Sequence changes in a minibinder against the Rickettsia peacockii ribonuclease P protein component

Target sequence: MSITSLKNQKEFELINKLGKKLHERYFILVIATKLPKIFLESKYNTFLGIKVSRKLSKKAVVRNKIKRRIRHLIRIIVSDSSFKAIKFAMIIIPRKGFEEINFSHLNYELSKVILRNM

Starting binder sequence: PTEEEFDQAYEVFRRLQAEFVRIAEGQGRSPAFLKKFYTQFFKLFDNLVAAGKSKPEIIKALEEFKAAWVAQ

Predicted complex (target, then binder):
């Protein structure tokens, strides 16, 4: 079983409080591996939140495109790896320049940070 | 590697990782075994890139590493 979104602001706040905050060049990653019961009881193993600041782009179309790119990236990272057996949650906050990085480099950088912090 | 070589080598890395997961799960290997493989496989790729290795050098090393793990 794979990936689902954080459902609401309460879940975002919970993961933000519990998670380790990692500041990278192209994104901020909040990652939590010790999860409350509501996540442990879920059939999903990966819980993804995405926050795209209006300061990154004022255009909703652009922000939604960035969100779709992030969802696609995480789906691939989880699918390619052995993270299936570990329940974890993350929030990804893209930084300026995120949309300019090619897919392979972004996948590599994000995978590296996730792996180091699981 | 060059930027293009990195992209191509990383795509091979991803393919080999996914193939290994399928093989290892078919062999009944544990999640811990799979995580150990991925951790070491990623470190190998990272080290080869940092060492400035070419695409053919990286791919050969990745294939040999995977083959050794499949065989054990």
């Amino acid at each position: 079983m794979s990936i689902t979104s954080l459902k609401n602001q309460k879940e975002f706040e919970l993961i933000n409080k519990l998670g380790k905050k990692l500041h990278e060049r192209y994104f901020i990653l909040v990652i939590a591996t010790k999860l409350p019961k509501i996540f442990l009881e879920s059939k999903y193993n990966t819980f993804l939140g995405i926050k795209v600041s209006r300061k990154l782009s004022k255009k909703a179309v652009v922000r939604n495109k960035i969100k779709r790119r992030i969802r696609h990236l995480i789906r691939i990272i989880v699918s390619d790896s052995s993270f299936k057996a570990i329940k974890f949650a993350m929030i990804i906050i893209p930084r300026k320049g995120f949309e300019e990085i090619n897919f392979s480099h972004l996948n590599y950088e994000l995978s590296k940070v996730i792996l180091r912090n699981m | 590697p060059t930027e293009e070589e990195f992209d191509q080598a990383y795509e091979v890395f991803r393919r080999l990782q996914a193939e290994f997961v399928r093989i290892a799960e078919g062999q009944g290997r544990s999640p811990a075994f799979l995580k150990k493989f991925y951790t070491q496989f990623f470190k190998l790729f990272d080290n080869l890139v940092a060492a400035g290795k070419s695409k053919p050098e990286i791919i050969k090393a990745l294939e040999e590493f995977k083959a050794a793990w499949v065989a054990q």

The site on this ribonuclease P protein has two parts: a helix presenting Ser104, His105, Asn107, Tyr108, Ser111, Lys112, Leu115 and Arg116, just beyond Asn102, and a loop running from Asp80 to Ile86. The 72-residue binder meets them with its first two helices. Nothing here is assayed; all structures and effects on binding are model predictions. Each mutant is compared with the template, the best design up to that point.

1. F6L/R14N/L34I changes both helices. In the first, Phe6 rests against target His105 and Tyr108, and Arg14 forms a salt bridge with target Asp80; in the second, Leu34 contacts target Ser82. With these changes, the binder is predicted to hold the target far less firmly, and the template stays. The model cannot place the mutant reliably. Losing the aromatic ring or the salt bridge may matter, but no single change can be blamed.

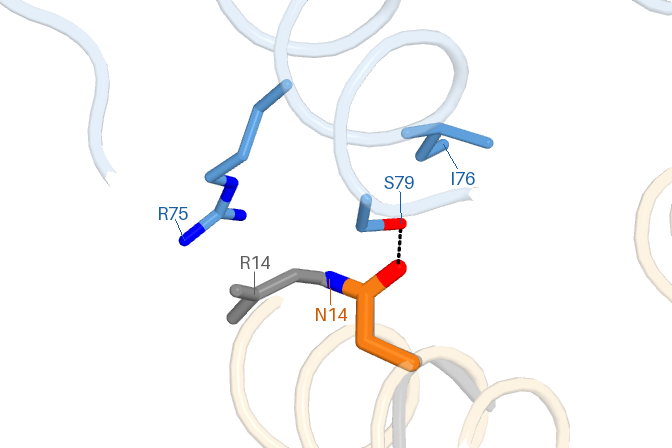
R14N is shown with target Arg75, Ile76 and Ser79, the template overlaid on the mutant's pose, with the old side chain gray, the new one orange and target residues blue. These views use one predicted model apiece and draw its polar contacts as dashes; a bond that most other predictions lack is treated as absent in the text.

2. Y10F removes a hydroxyl from the first helix, where Tyr10 lies against target Ser104, Asn107 and Tyr108 and hydrogen-bonds to Asn107. It would seem that Y10F leaves predicted affinity about where it was, so Tyr10 stays. Phe10 loses the hydrogen bond and the Ser104 contact but still meets Asn107 and Tyr108, which suggests that the hydroxyl adds little.

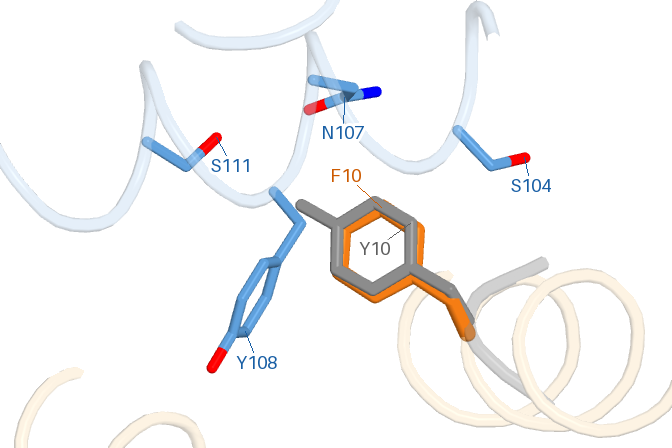
Y10F is shown with target Ser104, Asn107, Tyr108 and Ser111.

3. Y38W enlarges a second-helix ring that touches target Ser81, Phe83 and Leu115, spanning both parts of the site. For Y38W, the model expects binding to hold roughly steady, and the change is not adopted. Trp38 touches the same residues, so there appears to be room for a larger ring but no clear reward for it.

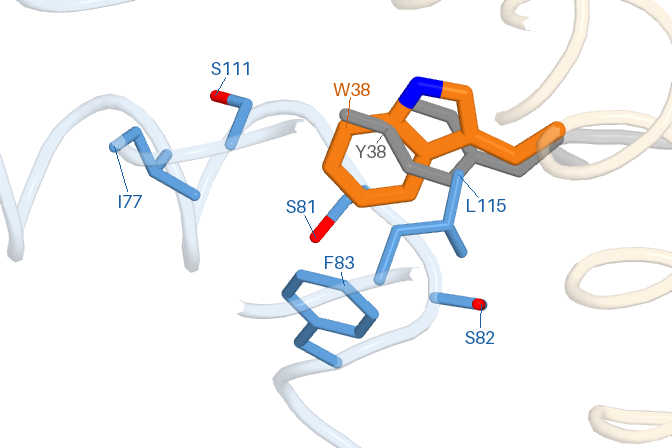
Y38W is shown with target Ser81, Ser82, Phe83 and Leu115.

4. Here E11A/R14N/K35R is examined. On the first helix, Glu11 hydrogen-bonds to target Ser104 and Arg14 pairs with target Asp80; on the second, Lys35 contacts target Ser82 and Ile86. Predicted binding is enhanced, and this mutant becomes the template. Ala11 and Asn14 make no lasting contact, while Arg35 lies against Ser82 and Ile86 and hydrogen-bonds to the Ser82 backbone. Binder Gln17 gains a hydrogen bond to Asp80, and binder Glu25 trades its salt bridge with target Lys84 for a hydrogen bond to target Ser81. A better fit to the loop may underlie the gain, though the changes cannot be credited separately.

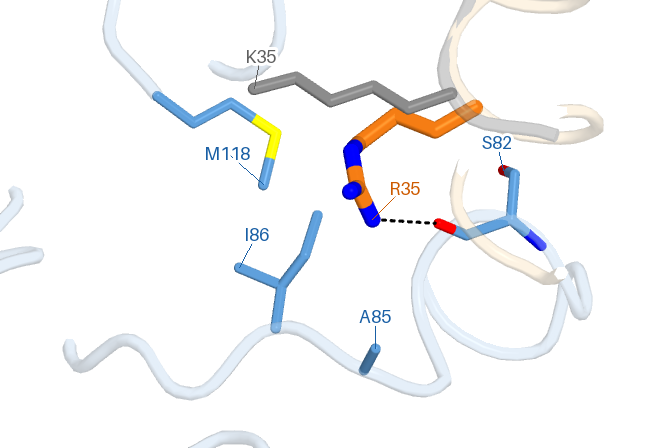
K35R is shown with target Ser82, Ala85, Ile86 and Met118.

5. F13H puts a more polar ring at a first-helix position that has no persistent contact with the target. With F13H, the binder is modelled to hold the target about as firmly, and Phe13 stays. His13 also makes no lasting contact, which probably explains the lack of effect.

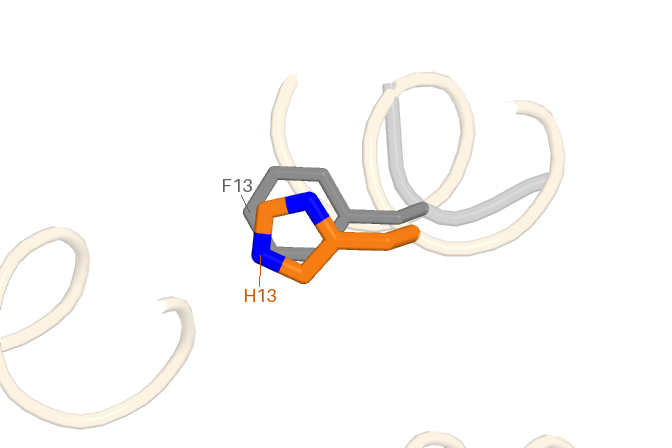
F13H is shown, with no target residue near enough to draw.

6. F45M replaces a second-helix ring that rests on target Tyr108 with a flexible side chain. It would seem that F45M leaves predicted affinity much lower, and the template is unchanged. Met45 still touches Tyr108, so the contacts at this position do not explain the drop. In this pose methionine may support the tyrosine less well, and some contacts with the target loop are also lost.

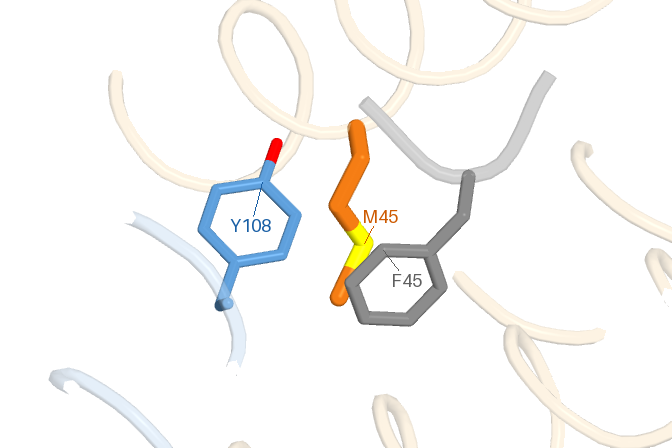
F45M is shown with target Tyr108.

7. F6Q places a polar amide in the first helix, where Phe6 sits against target His105 and Tyr108. For F6Q, the model expects binding to fall sharply, and the change is dropped. No dependable bound arrangement emerges. This template plausibly relies on nonpolar cover over those target rings, which glutamine supplies poorly.

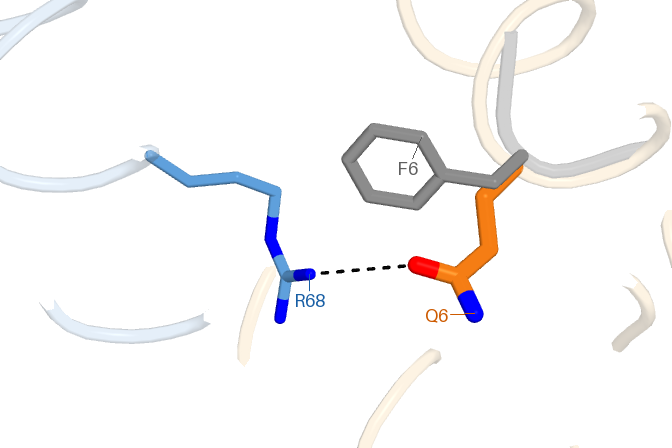
F6Q is shown with target Arg68, the template overlaid on the mutant's pose.

8. Here L34I/R35K/Y38M, all in the second helix, is examined. Leu34 touches target Ser81 and Ser82, Arg35 touches target Ser82 and Ile86, and Tyr38 touches target Ser82, Phe83 and Leu115. Computed binding is greatly diminished, so the template stands. The mutant's position is too uncertain for contacts to be read. Reshaping so much of the loop-facing surface may spoil its fit. L34I also appears in mutant 1, but neither case isolates it.

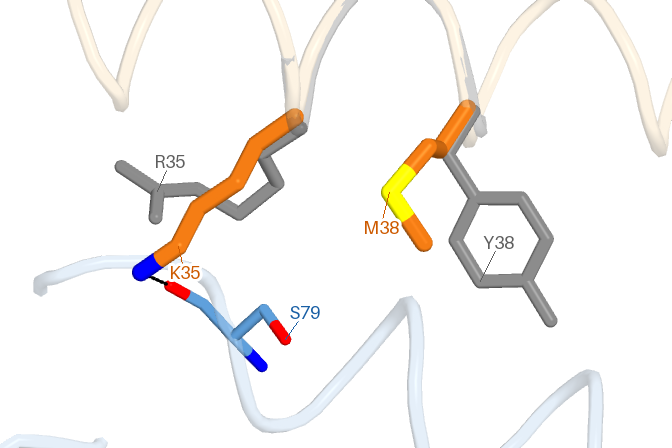
R35K and Y38M are shown with target Ser79, the template overlaid on the mutant's pose.

9. F13H/Y38K/T39L alters Phe13, which lies clear of the target, and two second-helix neighbors: Tyr38, against target Ser82, Phe83 and Leu115, and Thr39, which only grazes Leu115. With these changes, the binder is predicted to hold the target much less firmly, and the mutant is set aside. Lys38 exchanges the ring's packing for a salt bridge with target Asp80 and a hydrogen bond to Ser82. Leu39 meets target Leu115 and Arg116, His13 remains unengaged, and binder Phe6 loses target Tyr108. Since F13H alone has little effect, the cause probably involves position 38, position 39 or both.

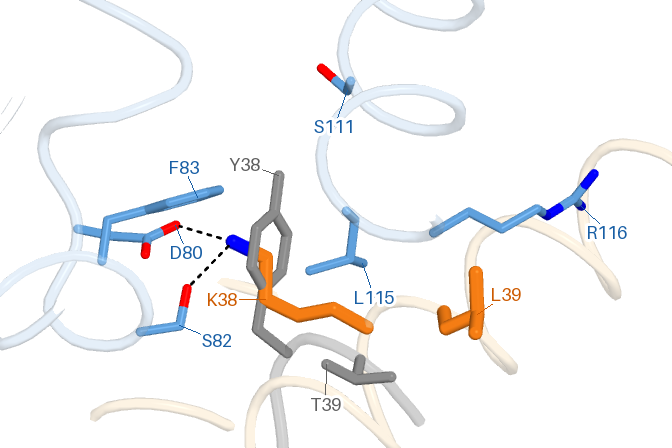
Y38K and T39L are shown with target Asp80, Ser82, Phe83, Leu115 and Arg116.

10. E3Q/F6L/F45M changes first-helix Glu3, which hydrogen-bonds to target Asn102, along with Phe6 and Phe45, which both touch target Tyr108; Phe6 also meets target His105. It would seem that the combination leaves predicted affinity higher, and it becomes the template. The binder shifts on the target. Gln3 only brushes His105, Leu6 has no stable contact, and Met45 stays on Tyr108. Binder Phe13 now reaches Tyr108, while binder Tyr10 leaves target Asn107 and gains His105. Because F45M alone is strongly unfavorable, the gain likely depends on the combination, with Phe13 perhaps standing in for the lost rings.

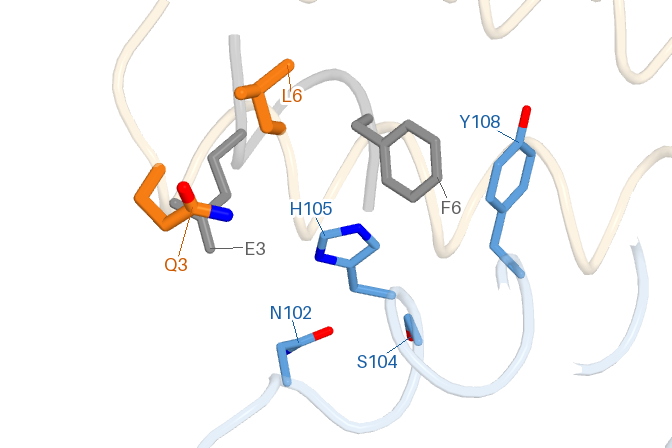
F6L and E3Q are shown with target Asn102, Ser104, His105 and Tyr108.

11. Here F13H is examined again, now that Phe13 lies against target Tyr108. Predicted binding is essentially unaffected, and Phe13 is retained. His13 keeps the Tyr108 contact, suggesting that either flat ring can serve.

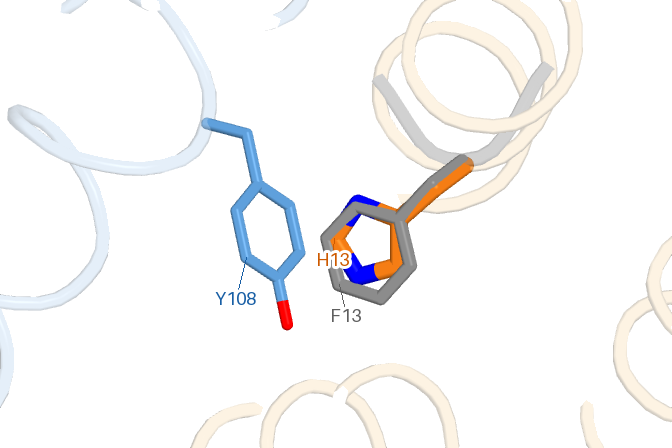
F13H is shown with target Tyr108.

12. Q3Y/E25T/D46F replaces Gln3, which skims target His105, and two acidic residues. First-helix Glu25 pairs with target Lys84 in this template, while second-helix Asp46 hydrogen-bonds to target Tyr108 and forms salt bridges with target Lys112 and Arg116. With these changes, the binder is expected to hold the target far less firmly, and none is kept. The model finds no convincing placement. Removing the carboxylate that faces a basic patch is a plausible cause, although D46F is not tested alone.

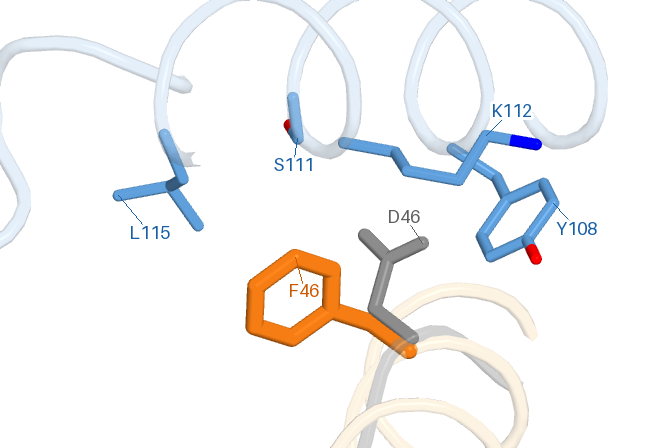
D46F is shown with target Tyr108, Ser111, Lys112 and Leu115, the template overlaid on the mutant's pose.

13. Y10T substitutes a small, branched side chain for the first-helix ring that covers target Ser104, His105 and Tyr108. It would seem that Y10T leaves computed affinity far lower, so Tyr10 remains. Thr10 touches the same residues, so its partners alone do not account for the loss. Given that phenylalanine is tolerated in mutant 2, the broad surface of a ring is probably what counts; threonine also tends to suit helices less well.

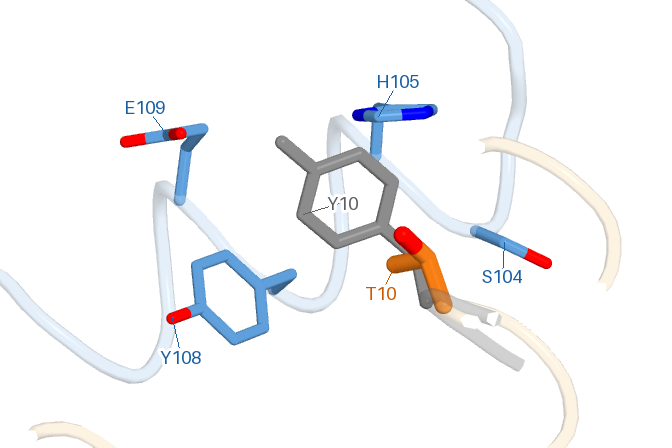
Y10T is shown with target Ser104, His105, Tyr108 and Glu109.

14. Y38K, on its own, replaces the second-helix tyrosine that rests on target Ser82, Phe83 and Leu115 and hydrogen-bonds to the Ser82 backbone. For Y38K, the model expects binding to rise slightly, and the mutant becomes the template. Lys38 gives up Phe83 but forms a salt bridge with target Asp80, hydrogen-bonds to Ser82 and still lies along Ser82 and Leu115. Its long chain seems to preserve some packing while adding a complementary charge. That packing is absent in mutant 9, where both the template and the accompanying changes differ.

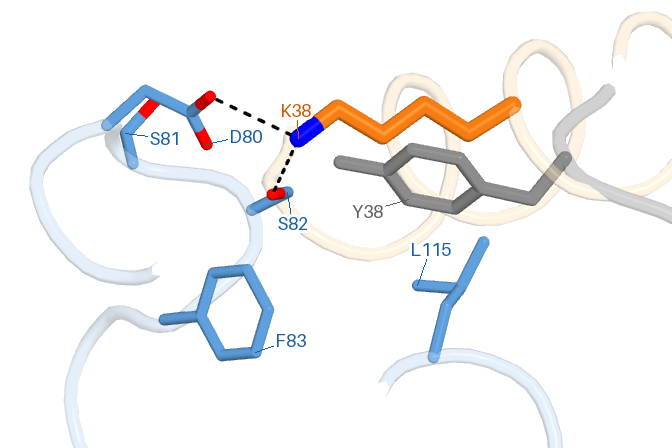
Y38K is shown with target Asp80, Ser81, Ser82, Phe83 and Leu115.

15. Here Q3T/K38V/F42Y is examined. Gln3 lightly touches target His105, Lys38 engages target Asp80, Ser82 and Leu115, and second-helix Phe42 sits among target Tyr108, Ser111, Lys112 and Leu115. Modelled binding is greatly diminished, and the template stays. Thr3 has no regular contact, Val38 keeps only Leu115, and Tyr42 retains the partners of Phe42. Losing the lysine's polar bonds or placing a hydroxyl in a closely packed spot could be responsible, and this mutant does not distinguish them.

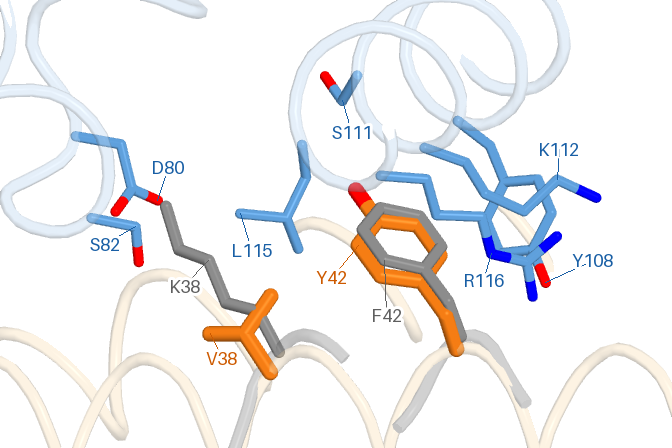
F42Y and K38V are shown with target Asp80, Ser82, Tyr108, Ser111, Lys112 and Leu115.

The best design overall is mutant 14, which carries E3Q/F6L/E11A/R14N/K35R/Y38K/F45M. It is predicted to bind far better than the starting binder, and its interface is modelled with confidence.

Final binder sequence: PTQEELDQAYAVFNRLQAEFVRIAEGQGRSPAFLRKFKTQFFKLMDNLVAAGKSKPEIIKALEEFKAAWVAQ

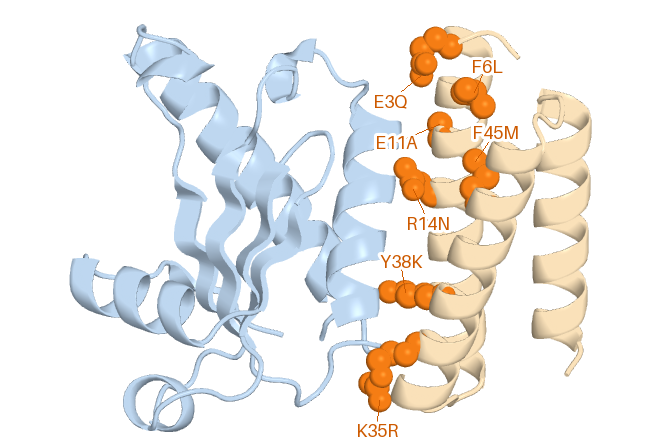
The whole final complex is shown with the target pale blue, the binder pale orange and the side chains that differ from the start as orange spheres.

On the target helix, the predictions favor broad, largely nonpolar side chains around Tyr108. These are an aromatic ring at binder position 10, phenylalanine or histidine at 13, Phe42, which also reaches target Leu115, and a hydrophobic residue at 45. Methionine is favored at 45 only in the company of E3Q/F6L, with the accompanying shift in pose. Beside this cluster, every favored design keeps Asp46 opposite target Lys112 and Arg116.

On the target loop, the predictions favor binder Glu25, Leu34 and Arg35 around target Ser81 and Ser82, although none is tested singly. Position 38 is best served by a large side chain that spans loop and helix, either an aromatic ring or, slightly better in the final pose, a lysine that reaches target Asp80. The predictions argue against shrinking position 10 to threonine and, in the earlier pose, against F6Q or F45M alone. Isoleucine at 34, methionine or valine at 38, leucine at 39, tyrosine at 42 and loss of the acids at 25 and 46 also warrant caution, though each appears only in combination with other changes.